The target is a DUF1902 domain-containing protein from Taylorella.

Target sequence: MLGYRIGLPFWKSFAKLGIPLSLRIIIKHDEEANVYYATSPDLKSLIVESDTIENLLKEIELVIEDLLEVFIAKAHTIANPKIMFPSKSISI

Starting nanobody, numbered sequentially along the chain: QLQLVESGGGLVQAGGSMRLSCAASGTSSVALMGWHRQAPGKQRELVAKILDTNPKYDDSVKGRFTISRDNTKNTVYLQMNSLKVEDTAVYYCAAFLVGENIGRYWGQGTQVTVSS

In silico complex, binder last:
């Protein structure tokens, strides 16, 4: 799925023009806290947490909706999460 | 650090009214505030949210619930009127932060029980 990456130059302007966006997502597990969380190389301050992978994926979609509402005055586009798979193993 | 403190829950008869409050402390970077609820055995669902002065509501509460926000106190309110038994749930305050942390954060929850 094509999408202009959030965090690249002019991404907010392209979003206002209705161009679909994308956001890369890295999923991790904190064994000590027993929590799954997601960060993004495209938006370094972003963190999303949940108790299960299933709930984390649902929360990511909802957080993206809020993110677009807050950062874009006219939220008439979408942002597709792109789950990154490291070259070794995937913690899902 | 960020703390969200809900207040105002309790027991109320069907048809009655109740007002919830949630104060955010520990940051001034709160962009969006809202209320979600979770009934026993069900998933947590959005009730209402507000960005600046622009509220949005779930269809099940439109016309009965009113969300408002006092930005000088970083406090969000939910006025709940014409309460129904199906409104019984734990109500959670949520805040969406922007700035050095971006994400949605939750309060501890407050029980609202509507009796027939």
């Amino acid at each position: 799925m094509l999408g202009y990456r959030i965090g690249l130059p002019f991404w907010k302007s392209f979003a206002k023009l209705g161009i679909p966006l994308s956001l890369r997502i890295i999923i991790k597990h904190d064994e000590e806290a027993n929590v799954y969380y997601a960060t993004s190389p495209d938006l370094k301050s972003l963190i999303v947490e949940s108790d299960t992978i299933e709930n984390l994926l649902k929360e990511i979609e909802l957080v993206i909706e809020d993110l677009l509402e807050v950062f874009i005055a006219k939220a008439h586009t979408i942002a597709n999460p792109k789950i990154m798979f490291p070259s070794k193993s995937i913690s899902i | 650090q960020l703390q969200l403190v809900e207040s105002g829950g309790g027991l109320v008869q069907a048809g009655g009214s109740m007002r919830l409050s949630c104060a955010a402390s520990g940051t001034s970077s709160v962009a969006l505030m809202g209320w979600h609820r979770q009934a026993p055995g069900k998933q947590r669902e959005l009730v209402a949210k507000i960005l600046d002065t622009n509220p949005k509501y779930d269809d099940s509460v439109k016309g009965r619930f009113t969300i408002s926000r006092d930005n000088t106190k970083n406090t969000v309110y939910l006025q709940m009127n014409s309460l129904k038994v199906e409104d019984t749930a734990v109500y959670y305050c949520a805040a969406f932060l922007v700035g050095e942390n971006i994400g949605r954060y939750w309060g501890q929850g407050t029980q609202v029980t509507v009796s027939s």

All structures and outcomes here are computational predictions, not measurements.

Problem 1. What does L32F/E100D/I102N, in the binder's CDR1 and CDR3, do to the starting design?

Solution. It is predicted to be severely damaging, and the start remains the reference. I102 paired its backbone with target S45 and I47 and packed against L43, L46 and F71. The variant cannot be placed reliably; asparagine may be too polar here, though no substitution is isolated.

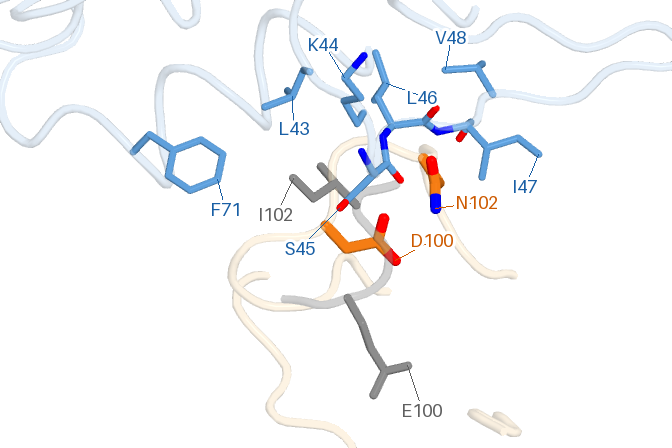
I102N/E100D overlaid on the reference pose, with old side chains gray, new ones orange, and target residues including S45, L46 and F71 blue. Each close-up shows one of several predicted models, with close polar atoms joined by dashes; the discussion ignores those that don't recur across predictions.

Problem 2. How does V98T/E100L/N101T in CDR3 fare?

Solution. It is predicted to be neutral and is not kept. T98 meets target F71 as valine did, and binder residue 101 stays peripheral. L100 retains the hydrogen bond to target S45, plausibly because that bond uses the binder's backbone.

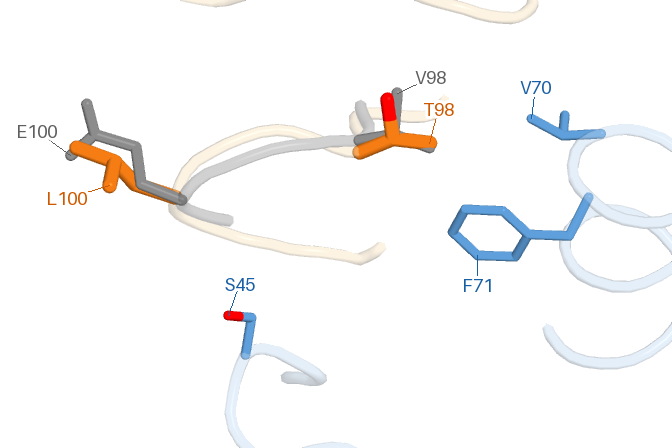
V98T/E100L beside target S45, V70 and F71.

Problem 3. What follows from L51K/F96L, in CDR2 and CDR3?

Solution. The pair is predicted to be tolerated, leaving the reference unchanged. K51 still touches target V70 and trades packing on E69 for a hydrogen bond to its backbone. The smaller L96 loses target V70, but binder L32 and V98 pick it up, perhaps compensating.

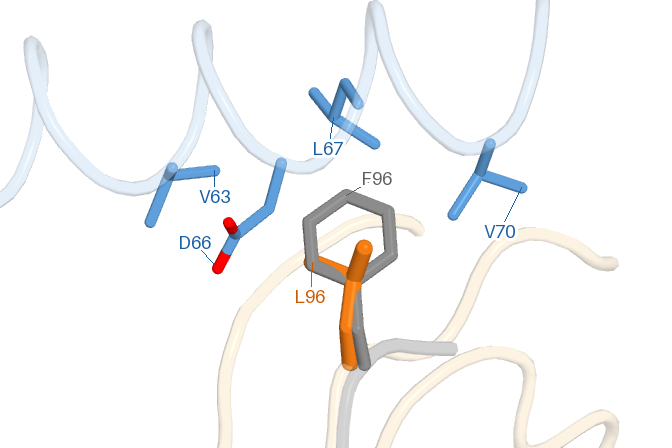
F96L with target V63, D66, L67 and V70.

Problem 4. What is the effect of L32I in CDR1?

Solution. The modelled interface improves, making this the reference. Isoleucine keeps leucine's contact with target D66 and adds V70, which binder V98 now also reaches, although I102 loses target L43. Branching nearer the backbone may fit this helix surface better.

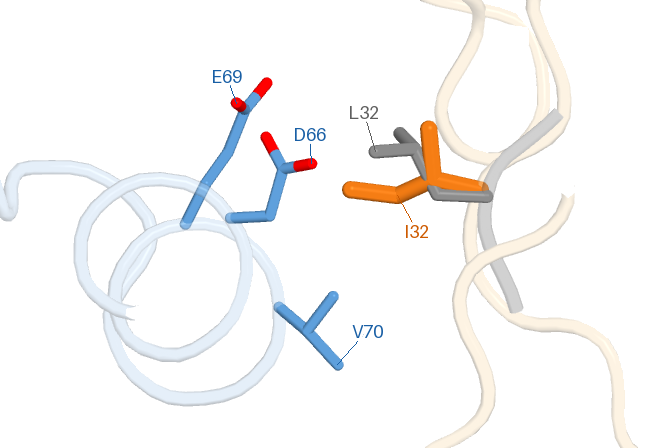
L32I beside target D66, E69 and V70.

Problem 5. How does I32E, at the same position, compare?

Solution. It is expected to be a weaker binder. Hydrophobic packing against target D66 and V70 gives way to a negative charge near D66 and E69, which probably repel it.

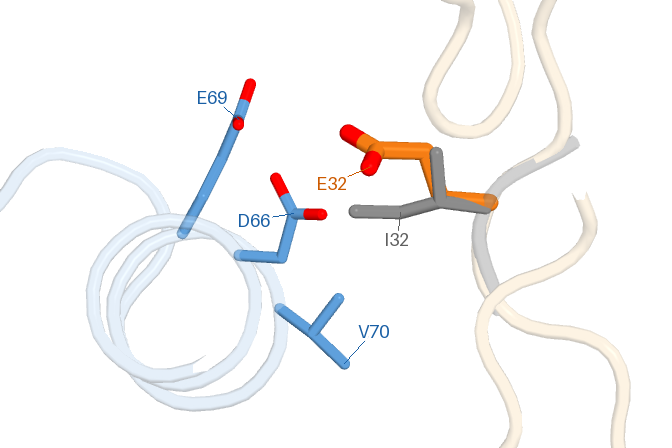
I32E with target D66, E69 and V70.

Problem 6. What happens with L51A/I102Y, in CDR2 and CDR3?

Solution. This step underperforms badly in silico, with no dependable pose. L51 lay against target E69 and V70, and I102 against S45 and L46. Alanine may remove useful packing, tyrosine may be too bulky, or both.

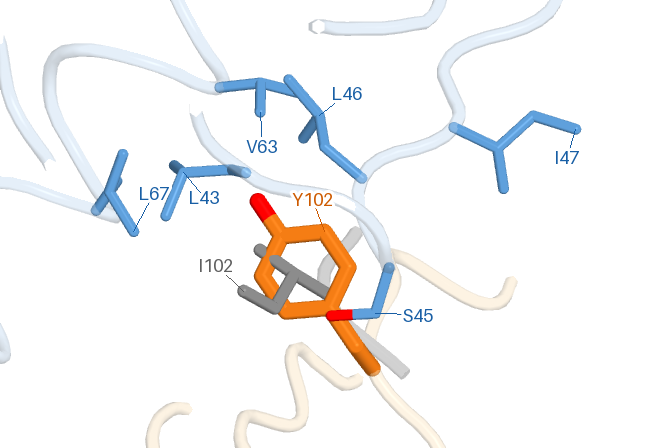
I102Y overlaid on the reference pose near target S45, L46, I47 and L67.

Problem 7. How does K56R/V98T, in CDR2 and CDR3, perform?

Solution. It is predicted to be deleterious. R56 forms a salt bridge with target E69, where the reference's lysine had no stable contact, and T98 keeps target V70 and F71. Binder F96 loses target V63, but the contacts do not clearly explain the decline.

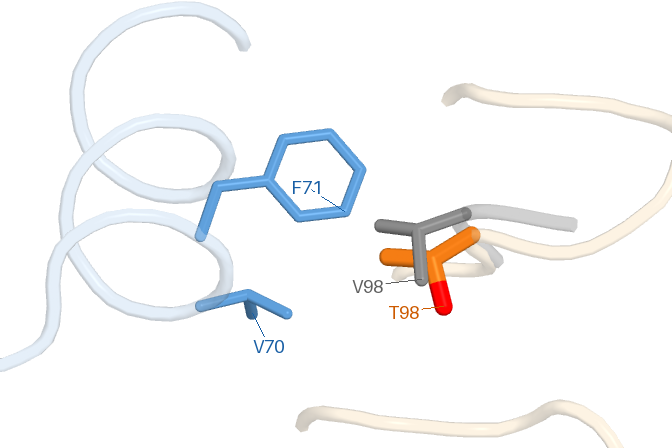
V98T beside target V70 and F71.

Problem 8. What do two histidines, I32H/K49H in CDR1 and CDR2, do?

Solution. The modelled interface deteriorates sharply, and the binder's placement becomes uncertain. I32 packed against target D66 and V70, while K49 formed salt bridges with D66 and E69. Histidine, polar yet mostly uncharged, probably fills neither role well.

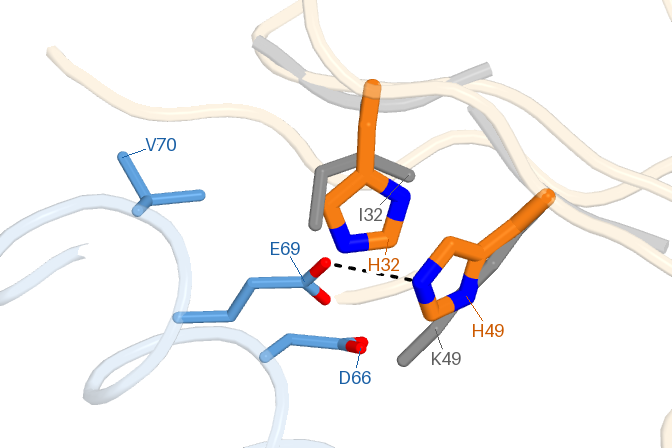
I32H/K49H with target D66, E69 and V70.

Problem 9. What does I102H in CDR3 do alone?

Solution. It is predicted to be highly damaging. Isoleucine rested on target S45 and L46 while pairing backbones with S45 and I47; with histidine, no convincing complex emerges. A polar ring seems ill suited to this hydrophobic site.

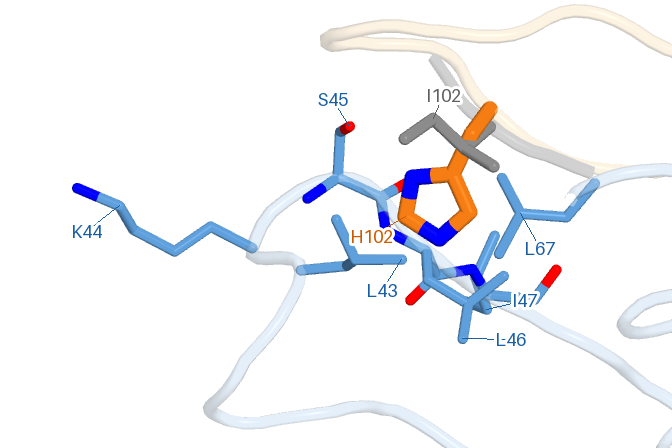
I102H overlaid on the reference pose near target L43, S45, L46 and I47.

Problem 10. How does V98T/E100D/N101R in CDR3 fare?

Solution. It is predicted to be beneficial and becomes the reference. T98 preserves valine's contacts, D100 gives up the hydrogen bond to target S45, and R101 packs against target I47, whereas asparagine only grazed S45. Binder I32 gains target E69, while R104 adds packing and W106 a hydrogen bond to target E59. Arginine's reach may help, but credit belongs to the set.

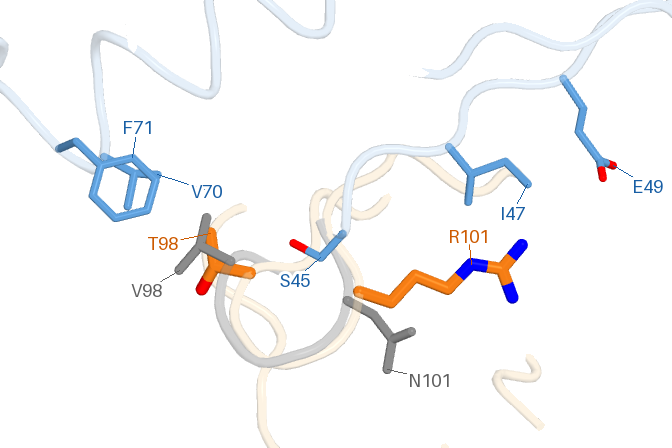
V98T/N101R with target I47, E49, V70 and F71.

Problem 11. What results from T53G/D100E/R101P, in CDR2 and CDR3?

Solution. The variant underperforms in silico. Binder positions 53 and 100 make little or no contact either way. Proline only brushes target I47, where arginine packed, and binder I32 and R104 lose some helix contacts. Removing arginine is a plausible but unisolated cause.

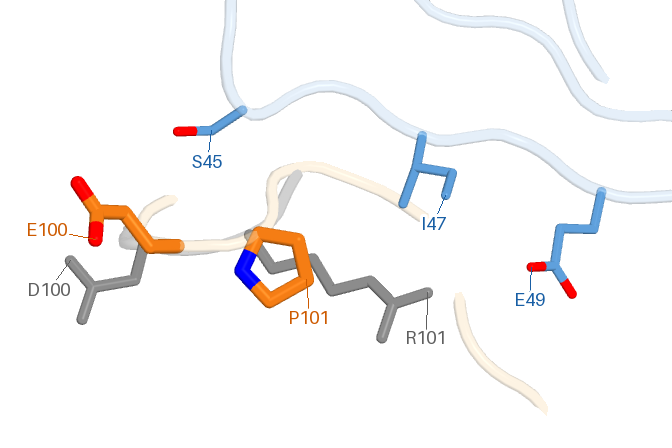
R101P/D100E near target S45, I47 and E49.

Problem 12. How does L51F/K56H/R104V, in CDR2 and CDR3, compare?

Solution. It is expected to be a much weaker binder and finds no reliable pose. R104 formed salt bridges with target E59 and D66, which valine cannot make. Disturbing L51's packing and the bridge K56 makes to target E69 in this reference may also contribute.

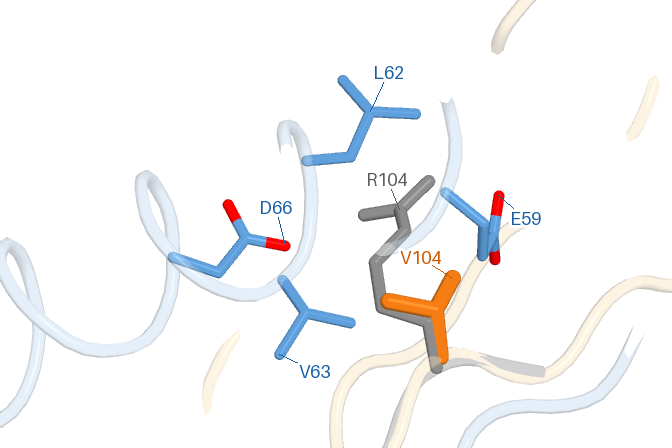
R104V overlaid on the reference pose near target E59, L62, V63 and D66.

Problem 13. What is the effect of D100W in CDR3?

Solution. The modelled interface deteriorates. Like aspartate, tryptophan hardly meets target S45. Binder R104 loses packing against target E59 and V63, and W106 its hydrogen bond to E59, suggesting an indirect effect through loop shape.

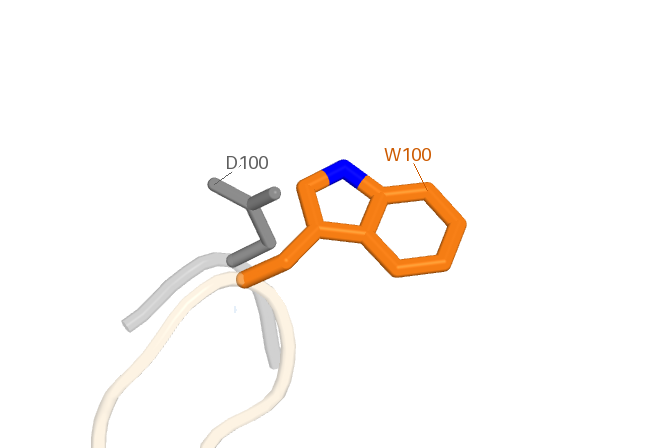
D100W, with no target residue near enough to draw.

Problem 14. What does I32L/K49G/F96Y, spanning all three CDRs, do?

Solution. It is predicted to be strongly deleterious, leaving the docking unresolved. It reverses step 4, removes K49's salt bridges to target D66 and E69, and adds a hydroxyl to the ring that lay against target L67 and V70. Any of these could matter.

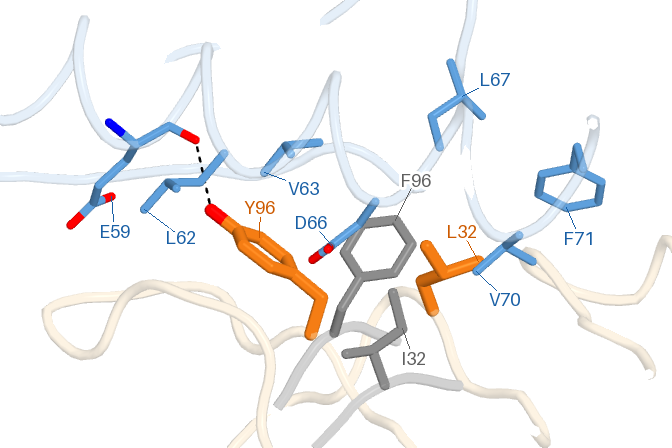
F96Y/I32L with target V63, D66, L67 and V70.

Problem 15. How does F96R in CDR3 perform?

Solution. A far weaker binder is expected, with no trustworthy pose. Phenylalanine covered target D66, L67 and V70. Despite the helix's acidity, this patch apparently prefers a hydrophobic group, consistent with leucine being tolerated in step 3.

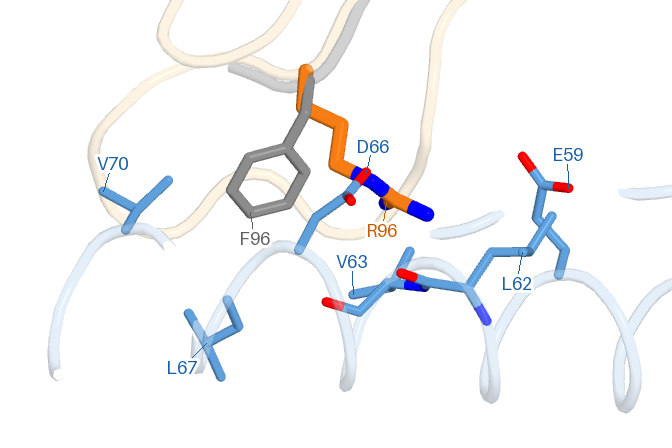
F96R overlaid on the reference pose near target V63, D66, L67 and V70.

Problem 16. What happens with I102T in CDR3?

Solution. It underperforms by a wide margin in silico. Threonine keeps the backbone pairing with target S45 and I47, and both it and binder G99 add hydrogen bonds to S45, while R104 loses packing on target E59 and V63. The extra bonds apparently cannot replace isoleucine's hydrophobic bulk.

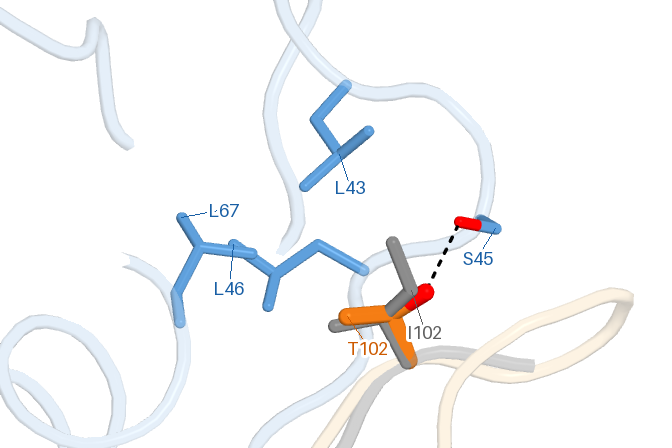
I102T among target L43, S45, L46 and L67.

Problem 17. What follows from L97T/I102M in CDR3?

Solution. The pair is predicted to be advantageous and becomes the reference. Methionine retains isoleucine's contacts and extends to target L67 and F71. Binder G99 gains a hydrogen bond to target S45, though R104 loses packing on E59. A flexible nonpolar chain probably fills the site better; position 97 makes no lasting contact, but L97T could act indirectly.

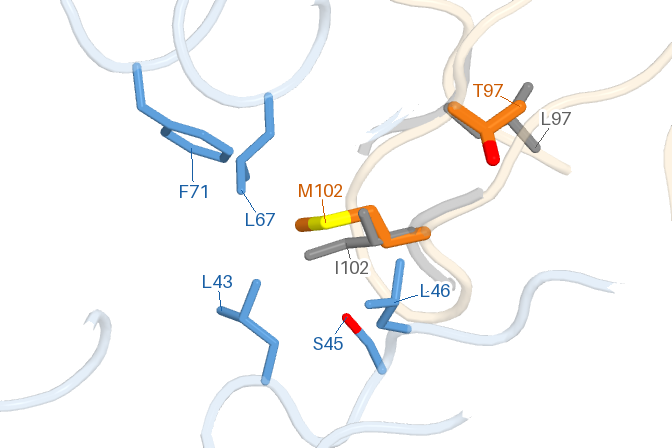
I102M/L97T with target S45, L46, L67 and F71.

Problem 18. How does I32Y/D100E/M102L, in CDR1 and CDR3, fare?

Solution. It is predicted to be very damaging, and no clear binding mode remains. Tyrosine may crowd target D66, E69 and V70, where I32 fitted, and leucine may lack methionine's reach. D100 made little contact, but the three effects cannot be separated.

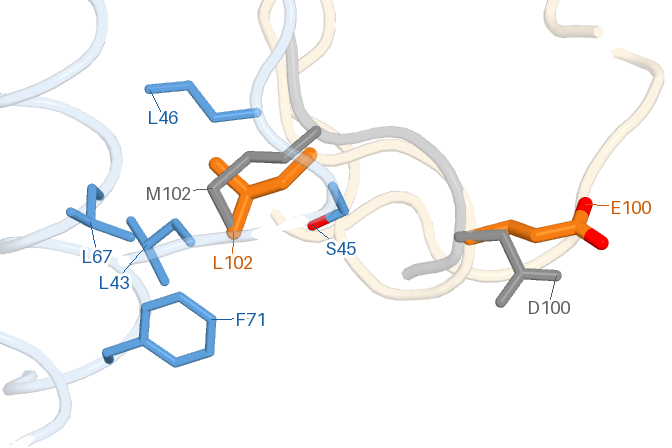
M102L/D100E with target S45, L46, L67 and F71.

The best design comes from step 17, carries L32I/L97T/V98T/E100D/N101R/I102M, and far outperforms the start in silico, with a confidently predicted interface.

Its sequence: QLQLVESGGGLVQAGGSMRLSCAASGTSSVAIMGWHRQAPGKQRELVAKILDTNPKYDDSVKGRFTISRDNTKNTVYLQMNSLKVEDTAVYYCAAFTTGDRMGRYWGQGTQVTVSS

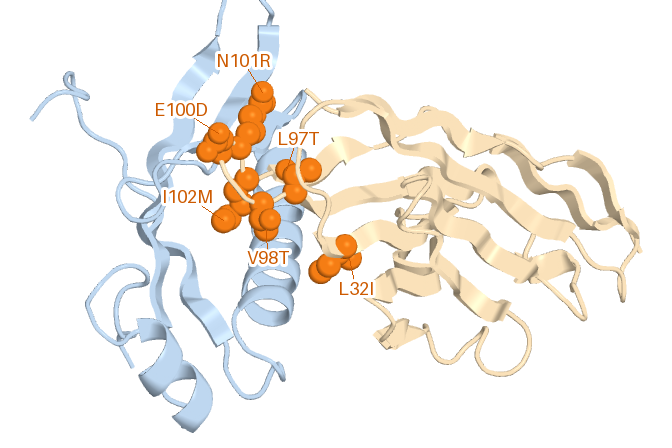
The final complex, with the target pale blue, the binder pale orange and side chains differing from the start as orange spheres.

The predictions favor a binder that engages both the target's helix from E59 to F71 and its S45 to I47 segment. Binder position 102 links them, pairing backbones with that segment and offering a nonpolar side chain, methionine in the best design. Binder I32 and F96, alongside A31 and L51, supply hydrophobic packing around target V70.

Around this core, the predictions favor positive charges facing target acids: binder K49 with D66 and E69, R104 with E59 and D66, and R101 with E49 while lying against I47. The binder's framework W106 adds a hydrogen bond to target E59.

They disfavor polar residues at binder position 102, an acid at 32, arginine at 96 and tryptophan at 100. Aromatic rings at 32 and loss of K49 or R104 also look risky, although these appear only in combination with other substitutions.